Design review: an antibody Fv against the ribosomal silencing factor RsfS

The target was RsfS, a small bacterial protein that binds the large ribosomal subunit and keeps the two subunits from joining. The chain used here came from the FCB group and may be one domain of the protein.

Target sequence: MESLQFAKLISELTKIKKAYNIKIIDLKNVSNIADYFVICSADSDRQVKAIADEVDKNLIERGIKCFHREGYETLNWIIMDYFDVVLHIFRAESRNYYNLEKLWGDAPTINIPDN

The site under review combined greasy and aromatic side chains (I33, F37, F67, W77, I79, F83, Y97, Y98, L100, L103 and W104) with acids (D35, E70, D81 and D84) and two histidines (H68 and H88). A binder therefore had to offer both nonpolar surface and well-placed polar or positive groups.

The binder was an antibody Fv, a heavy and a light variable domain that meet the target through their CDR loops. Binder residues carry the prefix H: or L:, and target residues carry none. Numbering runs sequentially along each chain, not by an antibody scheme.

Starting binder, heavy then light chain: VH: EVQLQQSGAELVRPGASVKLSCTASGFTIIFYGMHWVKQRPEQGLEWIGRIILVFGSTEYDPSFQGKATITADTSSNTAYLELSSLTSEDTAVYYCTRGLSLFSNAMLYWGQGTSVTVSS VL: DIQMTQSPASLSASVGETVTITCRASGNIRNLLAWYQQKQGKSPQLLVYNADNLADGVPSRFSGSGSGTQYSLKINSLQPEDFGSYYCQHTYFRLPSTFGGGTKLEVK

Here is the predicted structure of the unmutated complex.
Amino acid sequence: MESLQFAKLISELTKIKKAYNIKIIDLKNVSNIADYFVICSADSDRQVKAIADEVDKNLIERGIKCFHREGYETLNWIIMDYFDVVLHIFRAESRNYYNLEKLWGDAPTINIPDN
Amino acid sequence: EVQLQQSGAELVRPGASVKLSCTASGFTIIFYGMHWVKQRPEQGLEWIGRIILVFGSTEYDPSFQGKATITADTSSNTAYLELSSLTSEDTAVYYCTRGLSLFSNAMLYWGQGTSVTVSS
Amino acid sequence: DIQMTQSPASLSASVGETVTITCRASGNIRNLLAWYQQKQGKSPQLLVYNADNLADGVPSRFSGSGSGTQYSLKINSLQPEDFGSYYCQHTYFRLPSTFGGGTKLEVK
Repeated sequence: MESLQFAKLISELTKIKKAYNIKIIDLKNVSNIADYFVICSADSDRQVKAIADEVDKNLIERGIKCFHREGYETLNWIIMDYFDVVLHIFRAESRNYYNLEKLWGDAPTINIPDN
Repeated sequence: EVQLQQSGAELVRPGASVKLSCTASGFTIIFYGMHWVKQRPEQGLEWIGRIILVFGSTEYDPSFQGKATITADTSSNTAYLELSSLTSEDTAVYYCTRGLSLFSNAMLYWGQGTSVTVSS
Repeated sequence: DIQMTQSPASLSASVGETVTITCRASGNIRNLLAWYQQKQGKSPQLLVYNADNLADGVPSRFSGSGSGTQYSLKINSLQPEDFGSYYCQHTYFRLPSTFGGGTKLEVK
């Protein structure tokens, strides 16, 4: 699966538990970390966890395992690392506070419509 | 100005524990990986582990599991390294470092080092 | 686990010479590699990150290169202050970090 198509799949999977403000950041020409970041927001700890669990479950059913996960113990900002694509699930206030998007402000972005 | 100020030298007996501190100024430790590095006399650098407070996570080199415990306190902007069941192999200088970013373990800022001597 | 193999372990050179230190990773690290200089009795200092980016304040006679599993630090026209120890480090945040064994650069 091509990495952009994979980023779009992950974006749609986050919507199952009503993630919002979903953006794909294209890192291919700005960083060696990954090809894409998928960034989304949630309004509660429980919703953050639900989004992470739903994405994990759906990708496991497709034979795709998460390589690395951070933040699952605190539920303010979860990172789910799939090598070419890294999913970031934020509590809304944590997203504003860290302003991760500004760090790569020059990178191309795709806004994914909410449900 | 970014600075990492480490606690003073320690002379300890085998079997004891020691807790080292590293106080940061010029930045807030919650937004960075804080790492600890060991260097025995006339030897190379050994990565002990790191803490990332924003994720509530710690990571250790397998050789330091059970030996080292990394903690931090955001209110005092201080990271800690606790070493348990000390032996002569633990005699070293211990460096506190700040990672370049949350996504890079490159160590941009280094503390001055804390000497730990384990002797009977 | 990624192992870093650094060579040579020691190197003698004269002021004005050009030297190269190499580091091999046991797996692909996506150019996430750093180089450090440590002078006797001092803390290490970052020279290069992401394989080829010079840290601020590092003289242009230092350069990093490489990709995949093979990386090099080159020092053009050695100065008296360049003698000391050098270490590579893989900096991939997804893995426990490791250092190379080090290279002691001594005056000939």

All structures and binding outcomes below were computed, and nothing was measured. For the starting design, the model could not settle how the binder sat on the target, so the early rounds have outcomes but no dependable contacts. Each round was compared with the incumbent, the best design so far.

1. Round 1 evaluated H:F103M, in CDR-H3. This binder was predicted to bind more weakly than the incumbent, which stayed in place. The mutation swapped a flat aromatic ring for a flexible, nonpolar thioether chain. Grease alone apparently did not replace the ring, though without a trusted pose this is only an inference from chemistry.

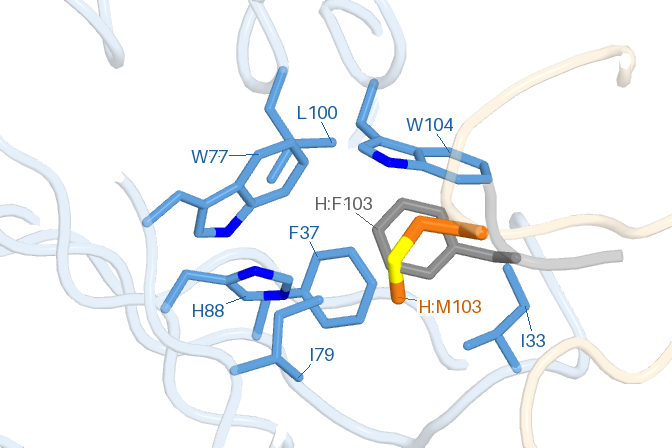
H:F103M, with the old side chain in gray, the new one in orange and target residues I33, F37, W77, I79, H88, L100 and W104 in blue. Each close-up shows one of several predicted models, with close polar atoms joined by dashes; some don't hold up in repeat predictions, and the text doesn't count them.

2. For H:F55K + H:S57D + L:R30I, the predicted affinity flag read DOWN, and the incumbent was kept. Two mutations were in CDR-H2, where an aromatic became a positive lysine and a small polar serine became a negative aspartate. The third, in CDR-L1, replaced a positive arginine with nonpolar isoleucine. Character changed at three positions at once and no contacts could be read, so the loss cannot be assigned to any one of them.

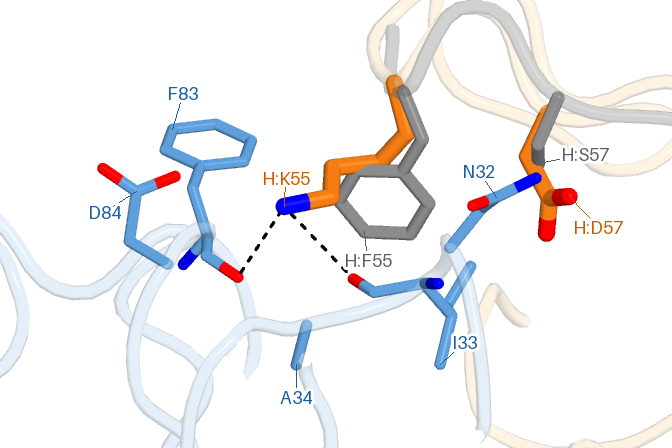
H:F55K and H:S57D, with the old binder laid onto the new pose, near target residues N32, I33, A34, F83 and D84.

3. The modelled interaction between the target and the H:R50Q + L:N31F + L:F93L variant suffered, and the incumbent remained. In CDR-H2, glutamine kept some polarity but lost arginine's positive charge. In CDR-L1, a polar asparagine became a bulky aromatic, and in CDR-L3 a phenylalanine became a leucine with no ring. Losing a positive charge at an acidic site may have hurt, but the round did not separate that from the two light-chain changes.

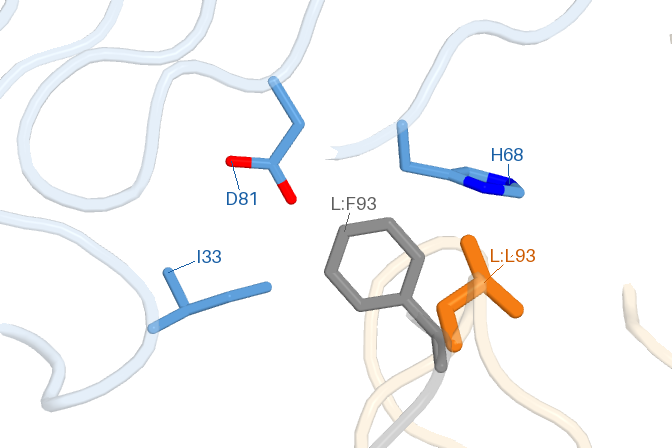
L:F93L, shown with target residues I33, H68 and D81.

4. The H:F55L + H:F103G + L:N31F variant was predicted to lose affinity, so the incumbent carried on. H:F55L kept a nonpolar side chain in CDR-H2 but removed its ring. H:F103G stripped the side chain from a CDR-H3 position altogether, and L:N31F again put an aromatic into CDR-L1. The glycine was the most drastic loss of surface and may have contributed, but the combination gives no proof.

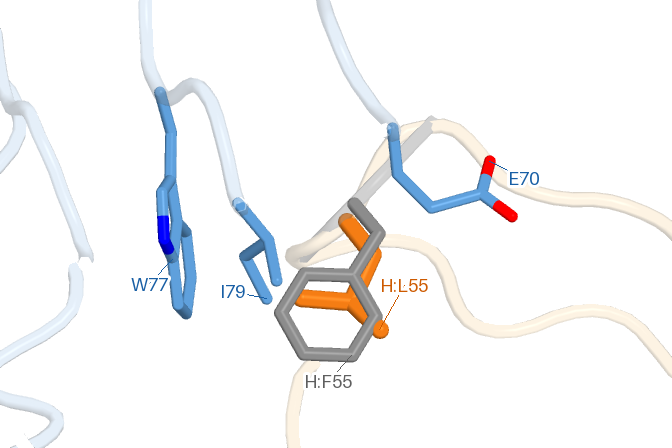
H:F55L, with the old binder laid onto the new pose, near target residues E70, W77 and I79.

5. For this binder, L:Y92K was predicted to be about binding-neutral, and the incumbent was retained. The mutation exchanged a CDR-L3 tyrosine, aromatic with a polar hydroxyl, for a long, positive lysine. A positive group might suit the nearby acids and so offset the lost ring, but no reliable contacts were available to test that idea.

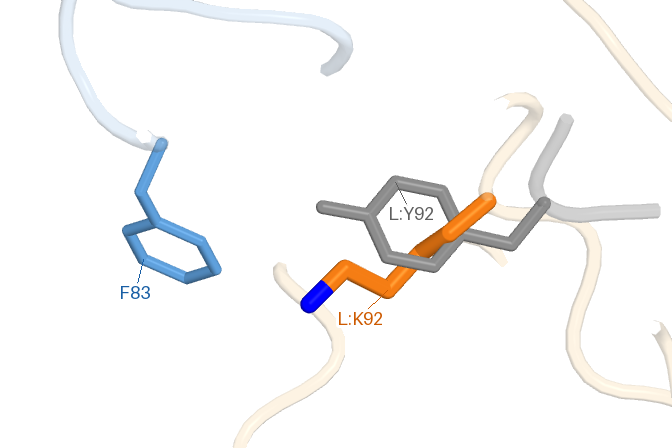
L:Y92K, shown with target residue F83.

6. Looking at H:F55P + H:G56R, the predicted binding verdict was unfavorable, and the incumbent stayed. Both mutations were in CDR-H2. Proline removed the aromatic ring at 55 and is conformationally restricted, while arginine put a large positive chain where glycine had none. A change in loop shape is a plausible cause, but the two effects were not separated.

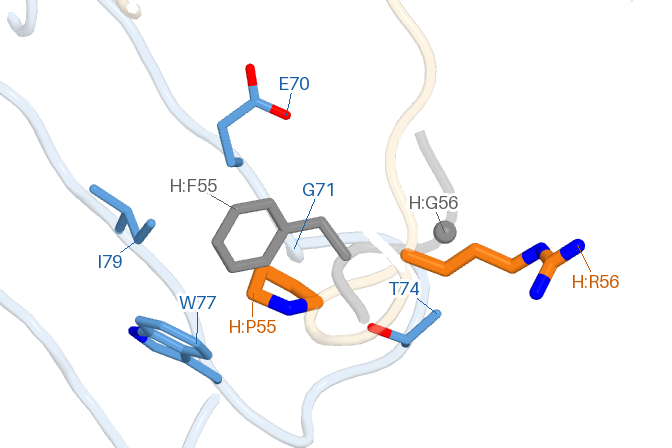
H:F55P and H:G56R, shown with target residues E70, G71, T74, W77 and I79.

7. Round 7 evaluated H:R50Y + H:F55V + H:F103I. The prediction was weaker binding than the incumbent, which was not replaced. In CDR-H2, a positive arginine became an uncharged tyrosine and a phenylalanine became a small valine. In CDR-H3, another phenylalanine became a branched isoleucine. The trio gave up one charge and two rings, any of which might have mattered, and the contacts were still unresolved.

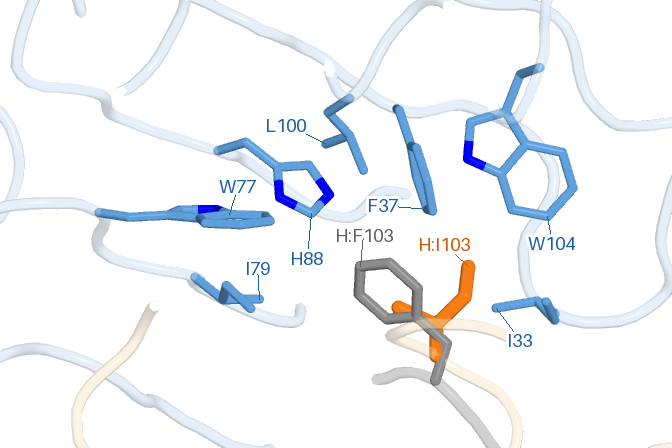
H:F103I, shown with target residues I33, F37, W77, I79, H88, L100 and W104.

8. For H:F31Y + L:F93G + L:R94Y, the predicted affinity flag read FLAT: the variant ranked about level with the incumbent, which was kept. H:F31Y added a hydroxyl to a CDR-H1 ring. In CDR-L3, L:F93G deleted a ring, while L:R94Y replaced a positive chain with an aromatic. Gains and losses may have cancelled, so the level result does not show that each mutation was harmless.

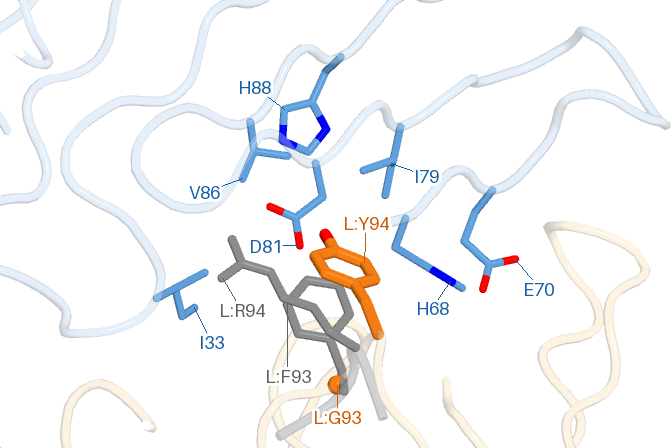
L:F93G and L:R94Y, shown with target residues I33, H68, E70, I79, D81, V86 and H88.

9. The modelled interaction between the target and the H:F31I variant benefited, and this design became the incumbent. The single mutation replaced a CDR-H1 aromatic with a smaller, branched, nonpolar side chain. The old residue's contacts had been unresolved, but the new H:I31 was modelled against the target's Y98. A compact greasy group probably suited that aromatic surface, and because the mutation was made alone, the predicted gain belongs to it.

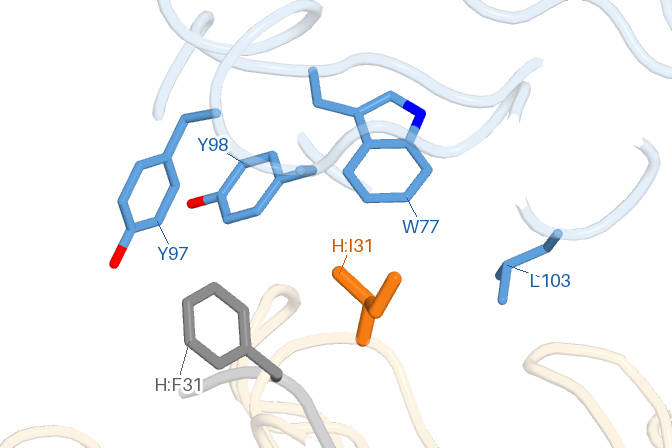
H:F31I, shown with target residues W77, Y97, Y98 and L103.

10. The H:S101D + L:R94L + L:L95P variant was predicted to gain affinity, and it became the new incumbent. In CDR-L3, L:R94 had made a salt bridge with D81, used its side chain to hydrogen-bond the backbone of I33, and packed against F67 and F83. L:L94 gave all that up and rested on H68 instead, as did L:P95, whose leucine predecessor had no steady contact. In CDR-H3, H:D101 made only slight contact with I33. The pose also shifted, so that H:R50 formed a salt bridge with E70 and L:N28 packed on F83, although H:E59 now sat near E70 with the same charge. The new H:R50 bridge may have helped offset the lost one, but the three mutations share the credit.

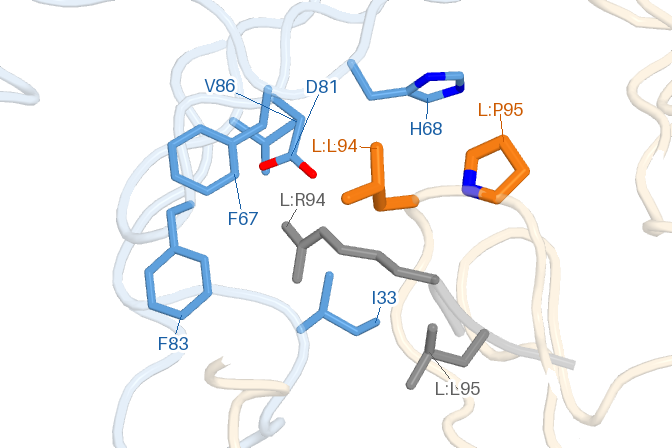
L:R94L and L:L95P, shown with target residues I33, F67, H68, D81, F83 and V86.

11. For this binder, H:F103W + L:N31T + L:L94D was predicted to hinder binding badly, and the incumbent was kept. H:F103, in CDR-H3, had been packed among I33, F37, I79, H88, L100 and W104. L:L94 had lain against H68, while L:N31 had only grazed N32. The model found no dependable contacts for any of the replacements. Tryptophan may have been too large for a pocket that held phenylalanine, but the aspartate and threonine were changed at the same time.

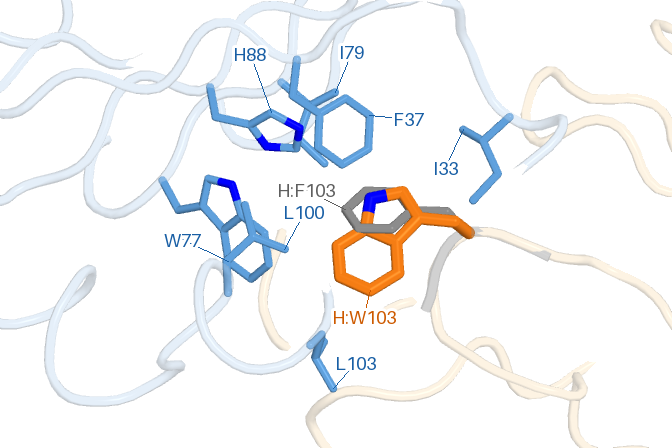
H:F103W, shown with target residues I33, F37, W77, I79, H88, L100 and L103.

12. Looking at H:I29S + H:S104K, the predicted binding verdict was strongly favorable, and the variant took over as incumbent. Serine made CDR-H1 position 29 polar, and lysine added a positive charge at CDR-H3 position 104. Neither residue had a steady target contact before or after. Around them, H:I30 gained packing on Y97, H:I31 on W77 and H:F103 on L103. H:V54 and H:L102 lost their packing on W77, and H:E59 no longer crowded E70. Any benefit was probably indirect, and the contacts do not show which mutation mattered or fully explain the size of the gain.

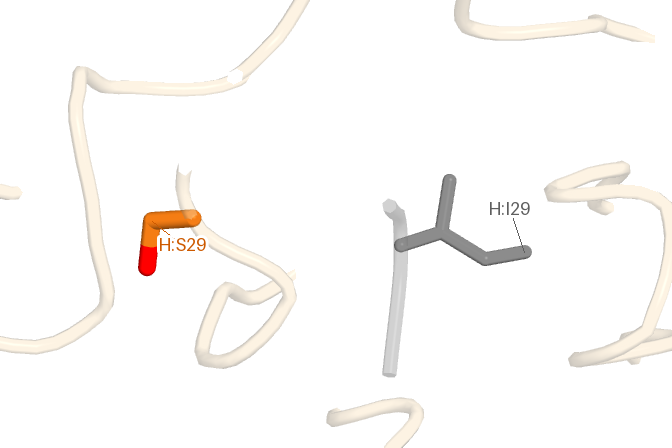
H:I29S, with the old binder laid onto the new pose; no target residue lies close enough to be drawn.

13. Round 13 evaluated L:R30G, and this binder was predicted to bind far more weakly than the incumbent, which remained. In CDR-L1, L:R30 had formed salt bridges with D35 and D84. Its backbone hydrogen-bonded N32, its side chain hydrogen-bonded the backbones of N32 and I33, and it packed on I33, A34 and F83. Glycine has neither the charge nor the side chain to do this, and its own placement was uncertain. Losing those side-chain contacts is the likeliest reason.

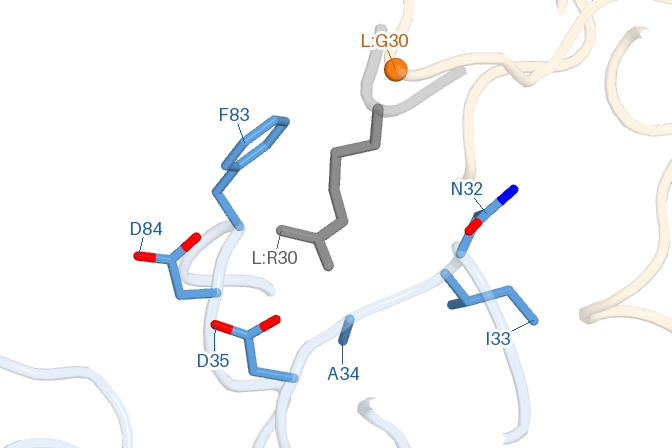
L:R30G, shown with target residues N32, I33, A34, D35, F83 and D84.

14. For H:L102Y, the predicted affinity flag read sharply DOWN, and the incumbent was kept. H:L102, in CDR-H3, had only brushed I79, whereas H:Y102 packed on both W77 and I79. That local gain came with a rearrangement: H:F55 left E70, G71 and I79 and moved onto Y98, L:Y92 gained packing on I33, and L:L94 on D81. The larger tyrosine probably displaced H:F55 from a better position.

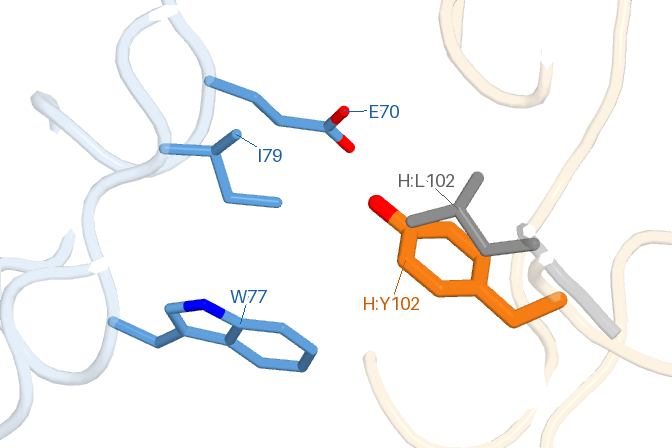
H:L102Y, shown with target residues E70, W77 and I79.

15. The modelled interaction between the target and the H:S57K variant suffered, though less severely than in the previous two rounds, and the incumbent stayed. H:S57, in CDR-H2, had hydrogen-bonded E70. H:K57 instead formed a salt bridge with E73, while H:V54 packed on W77 and H:E59 again sat close to the like-charged E70. A new salt bridge evidently did not compensate in the prediction, perhaps because the hydrogen bond to E70 was lost.

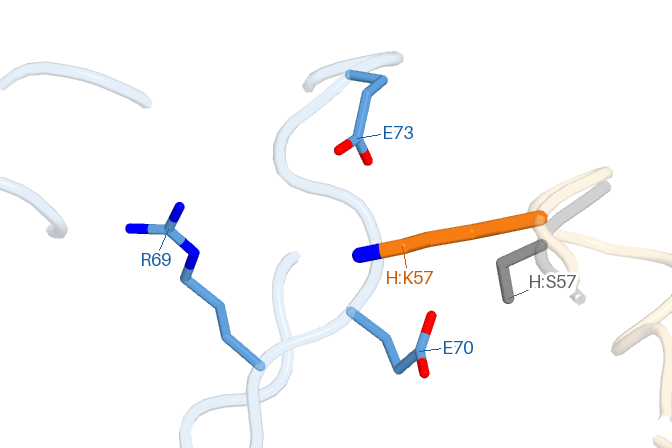
H:S57K, shown with target residues R69, E70 and E73.

16. The L:R30I variant was predicted to lose a great deal of affinity, and the incumbent was kept. Isoleucine restored some bulk at this CDR-L1 position but no charge, and it touched N32 and I33 only lightly. The arginine's salt bridges and hydrogen bonds were gone. Nearby, L:N28 and L:Y92 lost their packing on F83, and L:F93 lost its packing on V86, against one gain, H:V54 on W77. Nonpolar bulk apparently could not stand in for arginine's positive charge.

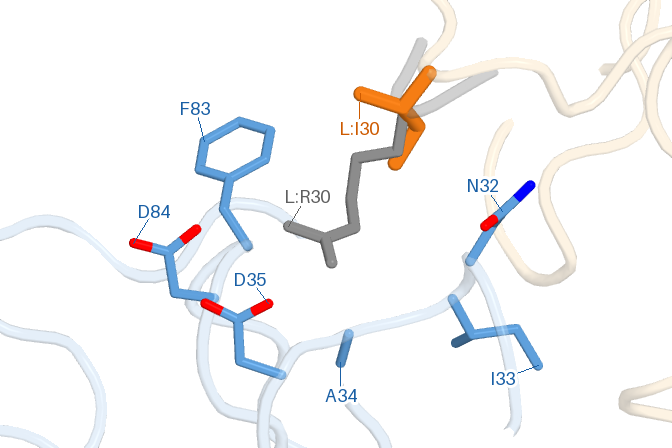
L:R30I, shown with target residues N32, I33, A34, D35, F83 and D84.

The overall best design was the one from round 12, predicted to bind far more strongly than the start. It carried H:I29S, H:F31I, H:S101D, H:S104K, L:R94L and L:L95P, and its interface was modelled with confidence.

Final binder, heavy then light chain: VH: EVQLQQSGAELVRPGASVKLSCTASGFTSIIYGMHWVKQRPEQGLEWIGRIILVFGSTEYDPSFQGKATITADTSSNTAYLELSSLTSEDTAVYYCTRGLDLFKNAMLYWGQGTSVTVSS VL: DIQMTQSPASLSASVGETVTITCRASGNIRNLLAWYQQKQGKSPQLLVYNADNLADGVPSRFSGSGSGTQYSLKINSLQPEDFGSYYCQHTYFLPPSTFGGGTKLEVK

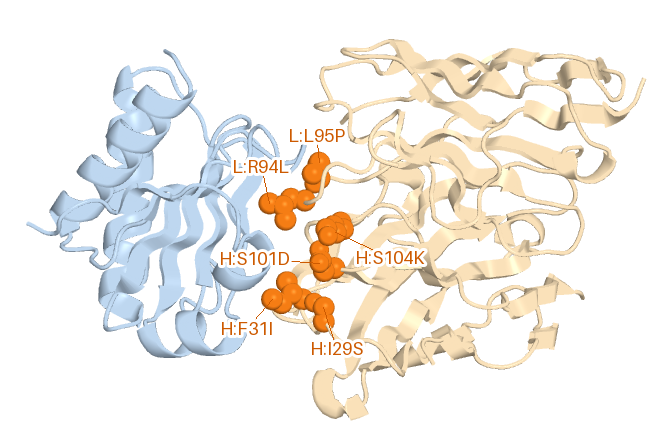
The whole final complex, with the target in pale blue, the binder in pale orange and the side chains that differ from the start as orange spheres.

The predictions favor a binder that pairs greasy contacts with a few well-placed polar ones. The clearest requirement was arginine at L:30, facing D35, D84 and the N32–I33 backbone: glycine and isoleucine each failed badly when tried alone. At H:103, phenylalanine filled the pocket formed by I33, F37, H88, L100, L103 and W104. Methionine alone was worse there, and glycine, isoleucine and tryptophan appeared only in losing combinations.

At H:31, a compact nonpolar isoleucine against W77 and Y98 was favored over phenylalanine. H:F55 packed on E70, G71, W77 and I79; lysine, leucine, proline and valine all accompanied losses, but never alone. H:R50 paired with E70, and both uncharged replacements came in losing groups. H:S57 is best left small and polar, since lysine alone was worse, and H:L102 is best not enlarged to tyrosine.

In CDR-L3, leucine at L:94 and proline at L:95 suited H68 as part of a winning set, while aspartate at L:94 came with a large loss. L:Y92 contacted F67, F83 and D81 in the final model, yet lysine there was neutral in the early design, so its importance remains open. The main things to avoid are uncharged residues at L:30, nonaromatic ones at H:103, and added bulk that pushes H:F55 out of place.